Design review of an antibody Fv against ribosome-binding factor A

The target is ribosome-binding factor A from a member of the Bacillota, a small protein that helps the small ribosomal subunit mature; the chain used here may be one domain of it. The binder is an antibody Fv, a heavy-chain and a light-chain variable domain. Residues are numbered sequentially along each chain, not by an antibody scheme.

Target sequence: MGIRQEKINEQTQRELNEIIRSVKDYRITSVLFNITAARVSKDLSVAKIYYSALPTGKNAVDIKEINKGLVSANGYIRSELAKRLNLRITPKLTFEFDNTVEKAMHIEKVLKEIDDESINKQNS

Starting binder: VH: QVKLVQSGAEVKKPGASVKVSCKASGYTFTDNDIAWVRQAPGQGLEWIGEINPENGNANYAQKFQGRATMTADTSTSTVYMELSSLRSEDTAVYYCARISSDKQAMDVWGQGTTVTVSS VL: DIQMTQSPSSLSASVGDRVTITCQASQDISDYLNWYQQKPGKAPKLLIYYADSLESGVPSRFSGSGSGTDYTFTISSLQPEDIATYYCQQMLYTPVTFGGGTKVEIK

Folding the sequences together gives this model.
């Protein structure tokens, strides 16, 4: 199942990363924005698009504002995707913040707490 | 019970237009796109385009863009394909076919409509 | 446009034989590949969809396999009623394209 869709998911992710560079909405251009994954449904009707965002200079990451920018730009992004992929059906795009970085930072915090606890036991 | 019934054979001269009908029954007409595919004598299958009968949006192969027009009439559960500026190479059997969304395949076909273009 | 190269263009086999038909797409079509049977004077009939899924009511001697660009259709034991032309079709990209067909005959 995932293997069958792997190629179209990768192609969609790659093209969307190119397209996003041409989006002019400041809520997107003000951060380091990256498409991290795409999941295209088997019937080609919808695609869930995962993204990450990192701050730039003075611009903090505001997921709510980024999502508003993506909603505003959705028609443009989907139209550009249709031109590039020539799919028979161009899926509707929904964007979701990828919290993998947040999860990785939590795991790192837990591992540091375990290490600190082990050091304390050794000293005590 | 699901079936597509097409209009009868047509004989046309070059430069004329033809309009083929495809009446659907046995399912909810607006649930599925309808494709049009043709087959010239002794030849394979060629996709012309498809229409979403719910909203009337159609997509055409570039070869037919500007010559083919697809429409849908939800009150009669009928789609139409009109091909203009006919040439002898447009002589073919024209099929309509229902597209299953979950299969992404043409799961029900009409019986075909023979269109002959001769001077 | 996606070219669908179907092989062979024709074949003859005996009743009971295993028949294999191949279809190669000019680029990866992610298993959006269907097989149709067409008997003389009749409309095509869907046999296999999404590379390997058997359409309801189709005998189990028909099967499909493959991925990416290379797909195979198999009749495990050819029957007299299987005399037909078989077509592959990709349904991912526009325009939708078909293979050139394989005419299957009984020796």

The site combines one face of a target helix (Q5, K7, I8, Q11) with nearby loops (R4, K42 to L44, and N86 to R88). It is rich in positive charge, with a greasy patch formed by I8, L44 and L87. In the starting design, light-chain CDR-L3 lies along the N86 to R88 stretch: L92 and T94 pair backbone to backbone with target R88 and N86, while Y93 hydrogen-bonds to Q11. Light-chain D31 and D52 form salt bridges with target R4, and heavy-chain E50 forms one with target R88. All of these structures, and every change in binding described below, are computed predictions, not laboratory measurements.

When heavy-chain E50A + light-chain Y50T is introduced into the starting design, binding to the target is predicted to improve. Heavy-chain E50, in CDR-H2, gives up its salt bridge with target R88, and alanine makes no steady contact. Light-chain Y50, in CDR-L2, packs against R4 and K42 and hydrogen-bonds to Q5; threonine instead hydrogen-bonds to R4. Light-chain Y32 now also packs on I8. The contacts lost are at least as obvious as those gained, so they don't explain the result. This mutant becomes the working design.

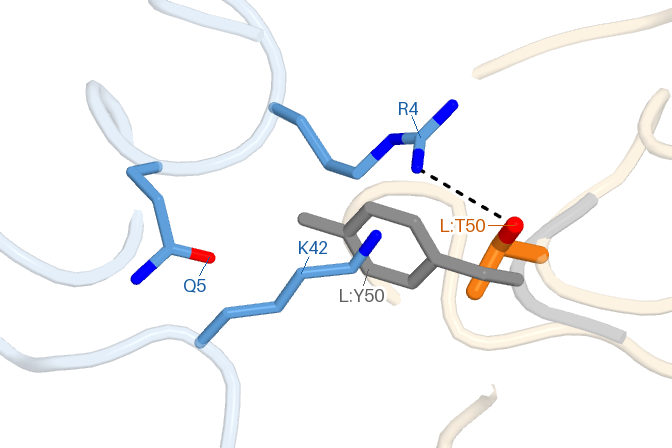
Light-chain Y50T, with the old side chain in gray, the new one in orange and target residues R4, Q5 and K42 in blue. The close-ups each come from a single predicted structure, whose polar contacts are dashed; the text follows the consensus of the predictions, so the two can differ.

The modelled interface with the target after heavy-chain D33L + light-chain T94N is plausibly far less stable. Heavy-chain D33, in CDR-H1, only grazes target I89. Light-chain T94, in CDR-L3, does more: its backbone pairs with that of N86, and it packs on N86 and L87. For the mutant, the model settles on no dependable arrangement, so there are no new contacts to read and the cause stays open. The working design is unchanged.

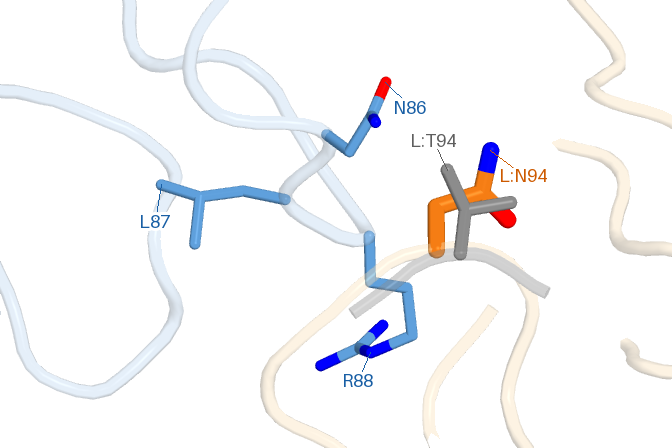
Light-chain T94N laid onto the earlier design's pose, near target residues N86, L87 and R88.

Once heavy-chain D33N + light-chain S30N is made, the binder is expected to grip the target far more loosely than the working design does. Heavy-chain D33 is again the residue at the edge, near target I89. Light-chain S30, in CDR-L1, packs on I8. Asparagine is larger and polar, which may suit that greasy neighbor poorly, but the predicted placement is too uncertain to show it. The working design stays.

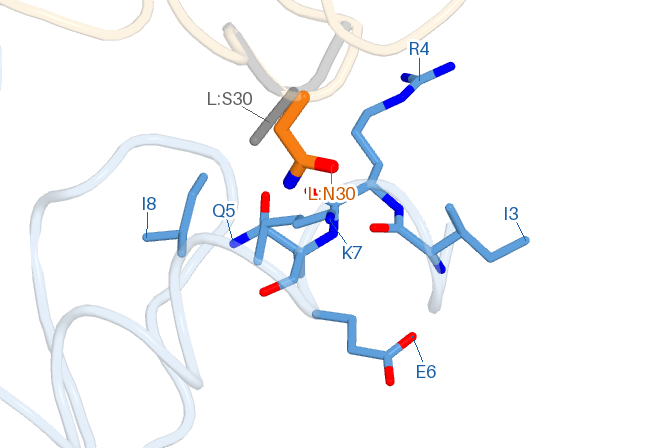
Light-chain S30N laid onto the earlier design's pose, near target residues R4, K7 and I8.

For light-chain D28N + L92M + Y93W, the predicted effect on binding is strongly unfavorable. D28, in CDR-L1, sits lightly against target K7. In CDR-L3, L92 fills the patch between I8, L44 and L87 and pairs through its backbone with R88, while Y93 hydrogen-bonds to Q11 and packs on L87. One plausible contribution is that asparagine lacks the negative charge that suits K7. The mutant's own contacts can't be trusted, and the three mutations can't be separated. It is set aside.

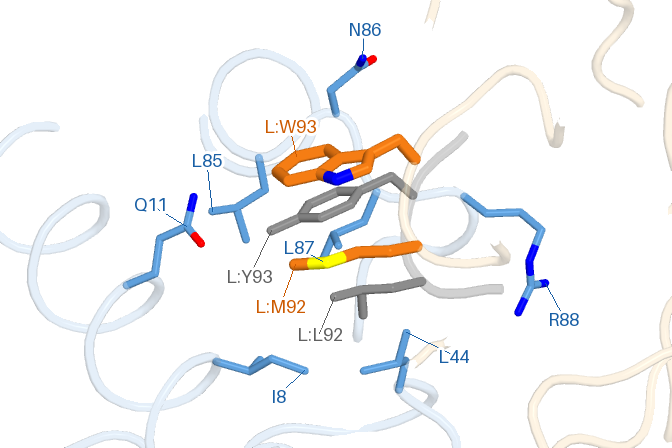
Light-chain L92M and Y93W, near target residues I8, Q11, L44 and L87.

Heavy-chain D102E + light-chain D31S + light-chain Y93A within the binding region of the binder strongly disfavors binding to the target, according to the model. Heavy-chain D102, in CDR-H3, has no steady contact to lose. Light-chain D31, in CDR-L1, holds a salt bridge with target R4, and light-chain Y93 reaches Q11 and L87. Alanine has neither a ring nor a hydroxyl, so it probably can't replace what Y93 does. No reliable pose emerges to test this, and the working design carries on.

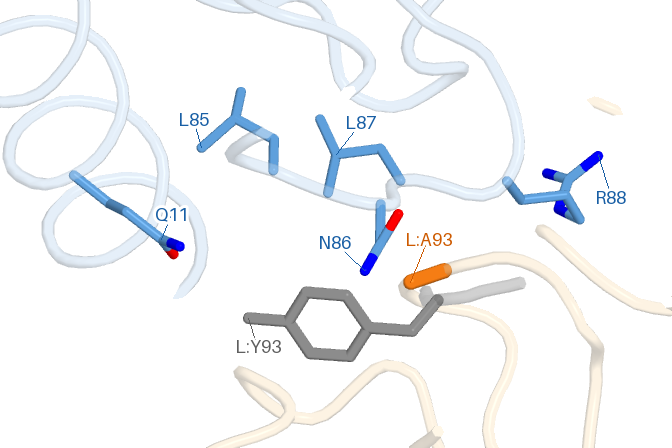
Light-chain Y93A laid onto the earlier design's pose, near target residues Q11, L87 and R88.

Were the binder to take on light-chain M91L + Y93N, the predicted result would be a large loss of binding. Both residues are in CDR-L3. M91 packs on target R88 and hydrogen-bonds to it through its own backbone; Y93 again bridges Q11 and L87. Asparagine is polar and has no aromatic ring, so it is likely a weaker partner for L87. The modelled complex is too unsettled to say how much M91L matters. The mutant is not carried forward.

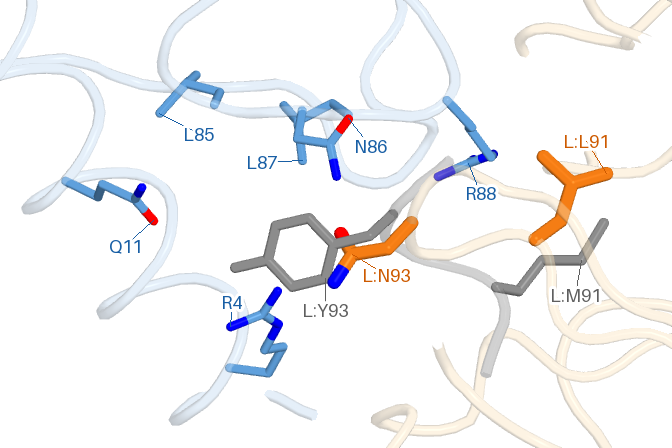
Light-chain M91L and Y93N, near target residues Q11, L87 and R88.

When light-chain L92V + Y93F is introduced into the working design, binding to the target is predicted to weaken greatly. Here the new contacts are readable. V92 keeps the backbone pairing with target R88 but no longer packs on I8, L44 or L87. F93 still packs on L87 but loses the hydrogen bond to Q11. This fits the chemistry: valine is smaller than leucine, and phenylalanine has no hydroxyl. Which loss costs more is unknown, and the working design stands.

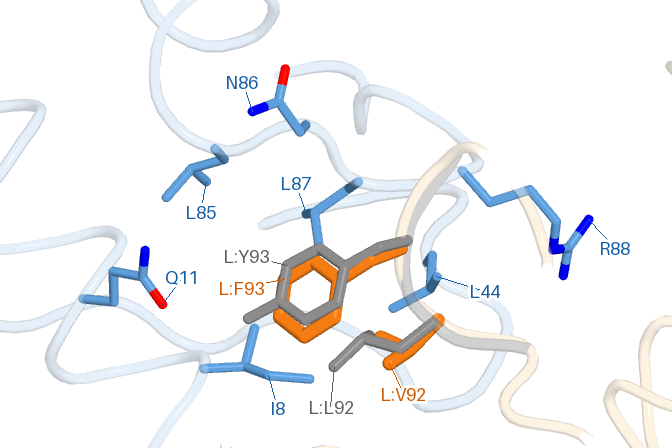
Light-chain L92V and Y93F, near target residues I8, Q11, L44 and L87.

The modelled interface with the target after heavy-chain D33N + A50E + E54K is plausibly more stable. E50 returns to CDR-H2 and recovers both its packing on target R88 and its salt bridge with it. N33 grazes I89 just as D33 does, and position 54, also in CDR-H2, has no steady contact before or after. The regained pairing of opposite charges is the likeliest reason, though the three mutations arrive together. D33N is evidently tolerable in this company. This mutant is the new working design.

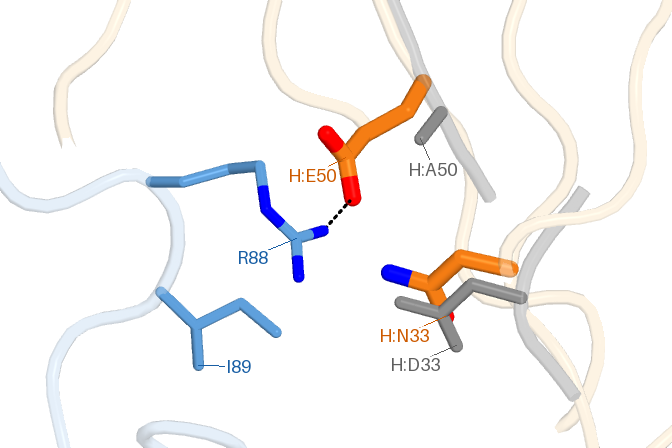
Heavy-chain D33N and A50E, near target residues R88 and I89.

Once heavy-chain N57D + light-chain D31G is made, the binder is expected to grip the target more tightly than the working design does. Heavy-chain position 57, in CDR-H2, makes no steady contact with either residue. Light-chain D31 packs on target I3 and R4 and forms a salt bridge and a hydrogen bond with R4; glycine merely brushes G2 and I3. Light-chain D52 gains a hydrogen bond to the backbone of G2. That gain looks small beside the loss, so the contacts leave the result unexplained. The mutant becomes the working design.

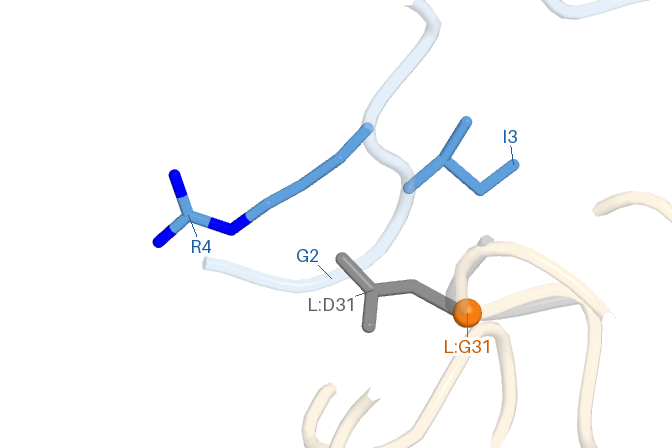
Light-chain D31G, near target residues G2, I3 and R4.

For light-chain S30K + D52R, the predicted effect on binding is strongly unfavorable. S30 pairs backbone to backbone with target R4 and packs on I8; K30 packs on L44 instead. In CDR-L2, D52 hydrogen-bonds to the backbone of G2, while R52 finds no steady partner. The whole pose shifts, and light-chain Y32 loses its contacts with I3 and I8 and its hydrogen bond to the backbone of K42. Adding two positive charges beside a positively charged surface is a plausible cause. The working design is kept.

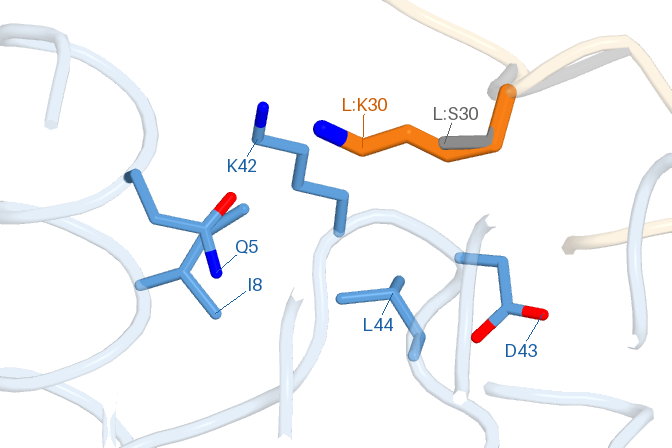
Light-chain S30K, with the old binder laid onto the new pose, near target residues I8, K42 and L44.

Heavy-chain S101Y + heavy-chain Q104V + light-chain T94V within the binding region of the binder strongly disfavors binding to the target, by the model's estimate. In CDR-H3, Y101 packs on target D43, which S101 only skims, and V104 keeps its packing on D43 but loses Q104's hydrogen bond to R88. Light-chain V94 keeps the backbone pairing with N86 but trades its packing on N86 and L87 for R88. Light-chain Y93 also loses Q11. Valine's side chain can't hydrogen-bond, which may explain part of this. The mutant is dropped.

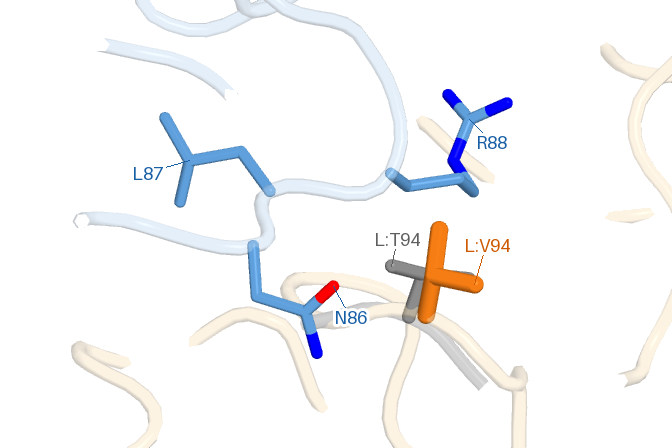
Light-chain T94V, near target residues N86, L87 and R88.

Were the binder to take on heavy-chain E50W + heavy-chain S101N + light-chain D28Q, the predicted result would be a large loss of binding. Heavy-chain E50 holds its salt bridge with target R88, and light-chain D28 now forms one with K7; heavy-chain S101 only skims D43. Tryptophan and glutamine are both uncharged, so neither salt bridge could survive, a likely part of the cost. The model gives no firm pose to confirm it. The working design remains.

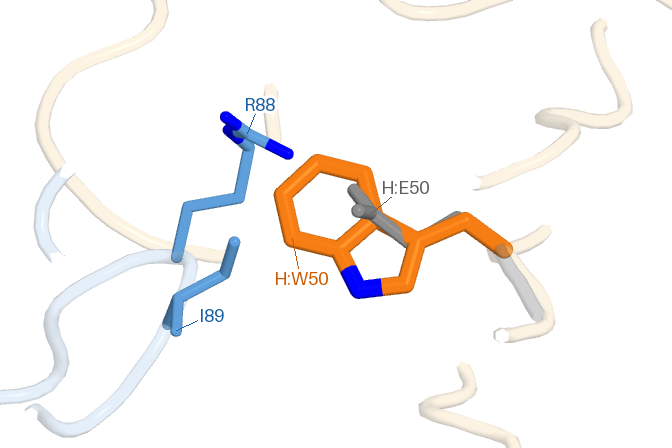
Heavy-chain E50W laid onto the earlier design's pose, near target residues R88 and I89.

When light-chain T50Y + T94S is introduced into the working design, binding to the target is predicted to weaken. Y50 packs on target R4 and K42 and hydrogen-bonds to R4 through its backbone, whereas T50 packs on I3. S94 keeps the backbone pairing with N86 but loses the packing on N86 and L87, perhaps because serine is smaller than threonine. Elsewhere, light-chain D52 swaps its bond to the backbone of G2 for a salt bridge with R4, and Y32 leaves I3. More contacts near R4 don't bring a better prediction. The mutant is not adopted.

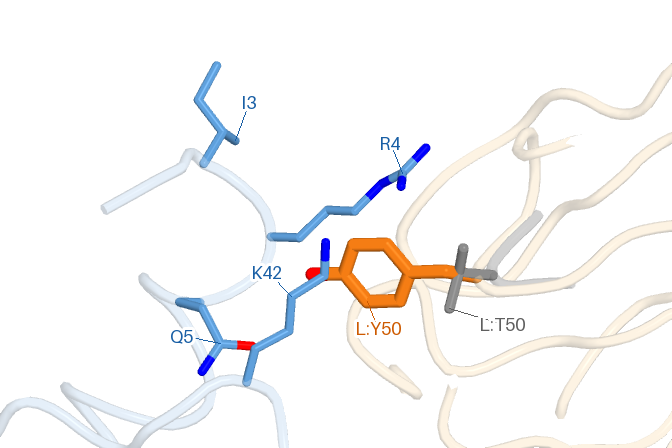
Light-chain T50Y, near target residues I3, R4 and K42.

The modelled interface with the target after heavy-chain S101N + light-chain Y93T is plausibly less stable. N101 skims target D43 much as S101 does. Light-chain T93 gives up the hydrogen bond to Q11 and the packing on L87, and rests on N86 instead. Neighboring T94 also leaves L87, while heavy-chain I99 gains packing on R88. Threonine is smaller than tyrosine and has no ring, which probably accounts for the lost reach. The working design is retained.

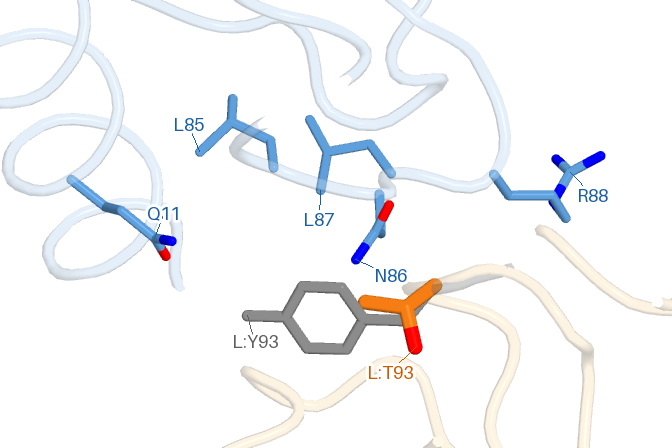
Light-chain Y93T, near target residues Q11, N86 and L87.

The best design overall is therefore the mutant that brought in heavy-chain N57D + light-chain D31G. Relative to the start, it carries heavy-chain D33N, E54K and N57D and light-chain D31G and Y50T, and it is predicted to bind far better.

Final binder: VH: QVKLVQSGAEVKKPGASVKVSCKASGYTFTDNNIAWVRQAPGQGLEWIGEINPKNGDANYAQKFQGRATMTADTSTSTVYMELSSLRSEDTAVYYCARISSDKQAMDVWGQGTTVTVSS VL: DIQMTQSPSSLSASVGDRVTITCQASQDISGYLNWYQQKPGKAPKLLIYTADSLESGVPSRFSGSGSGTDYTFTISSLQPEDIATYYCQQMLYTPVTFGGGTKVEIK

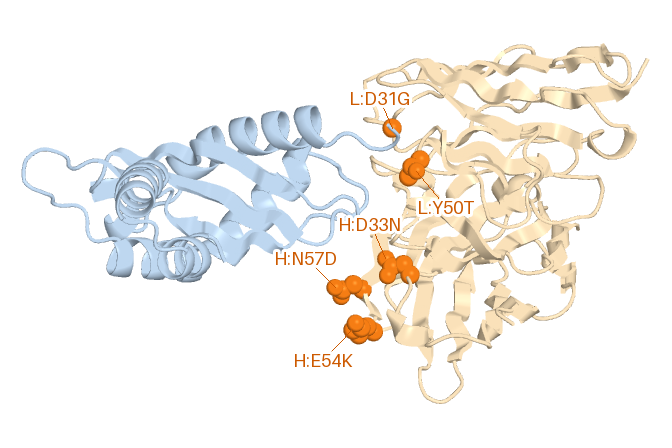
The whole final complex, with the target in pale blue, the binder in pale orange and the side chains that differ from the start as orange spheres.

What this target appears to want is a close fit from light-chain CDR-L3, supported by well-placed negative charge. The predictions favor keeping Y93, whose ring meets target L87 and whose hydroxyl group suits Q11: tryptophan, alanine, asparagine, phenylalanine and threonine all appear only in weaker mutants, though never alone. They also favor leucine at 92 for the I8, L44 and L87 patch, and threonine at 94, where asparagine, valine and serine all coincide with losses. M91 and V96 both pack on R88; only M91 is tested, in one mixed mutant, so keeping both is the cautious choice.

For charge, the predictions favor glutamate at heavy-chain 50 facing target R88, although alanine there once accompanies a gain, and aspartate at light-chain 28 facing K7. Not every acid is needed: light-chain D31 gives way to glycine in a better mutant despite its salt bridge with R4. At light-chain 50, small threonine fares better than tyrosine in both comparisons, each time with another mutation present. Light-chain S30 is best left small, and new positive charge near R4, K7 and K42 is best avoided. Heavy-chain 33, 54 and 57 touch little or nothing, so their changes are tolerated in good company, but their own value is unproven. Testing the mixed mutations one at a time would settle most of these doubts.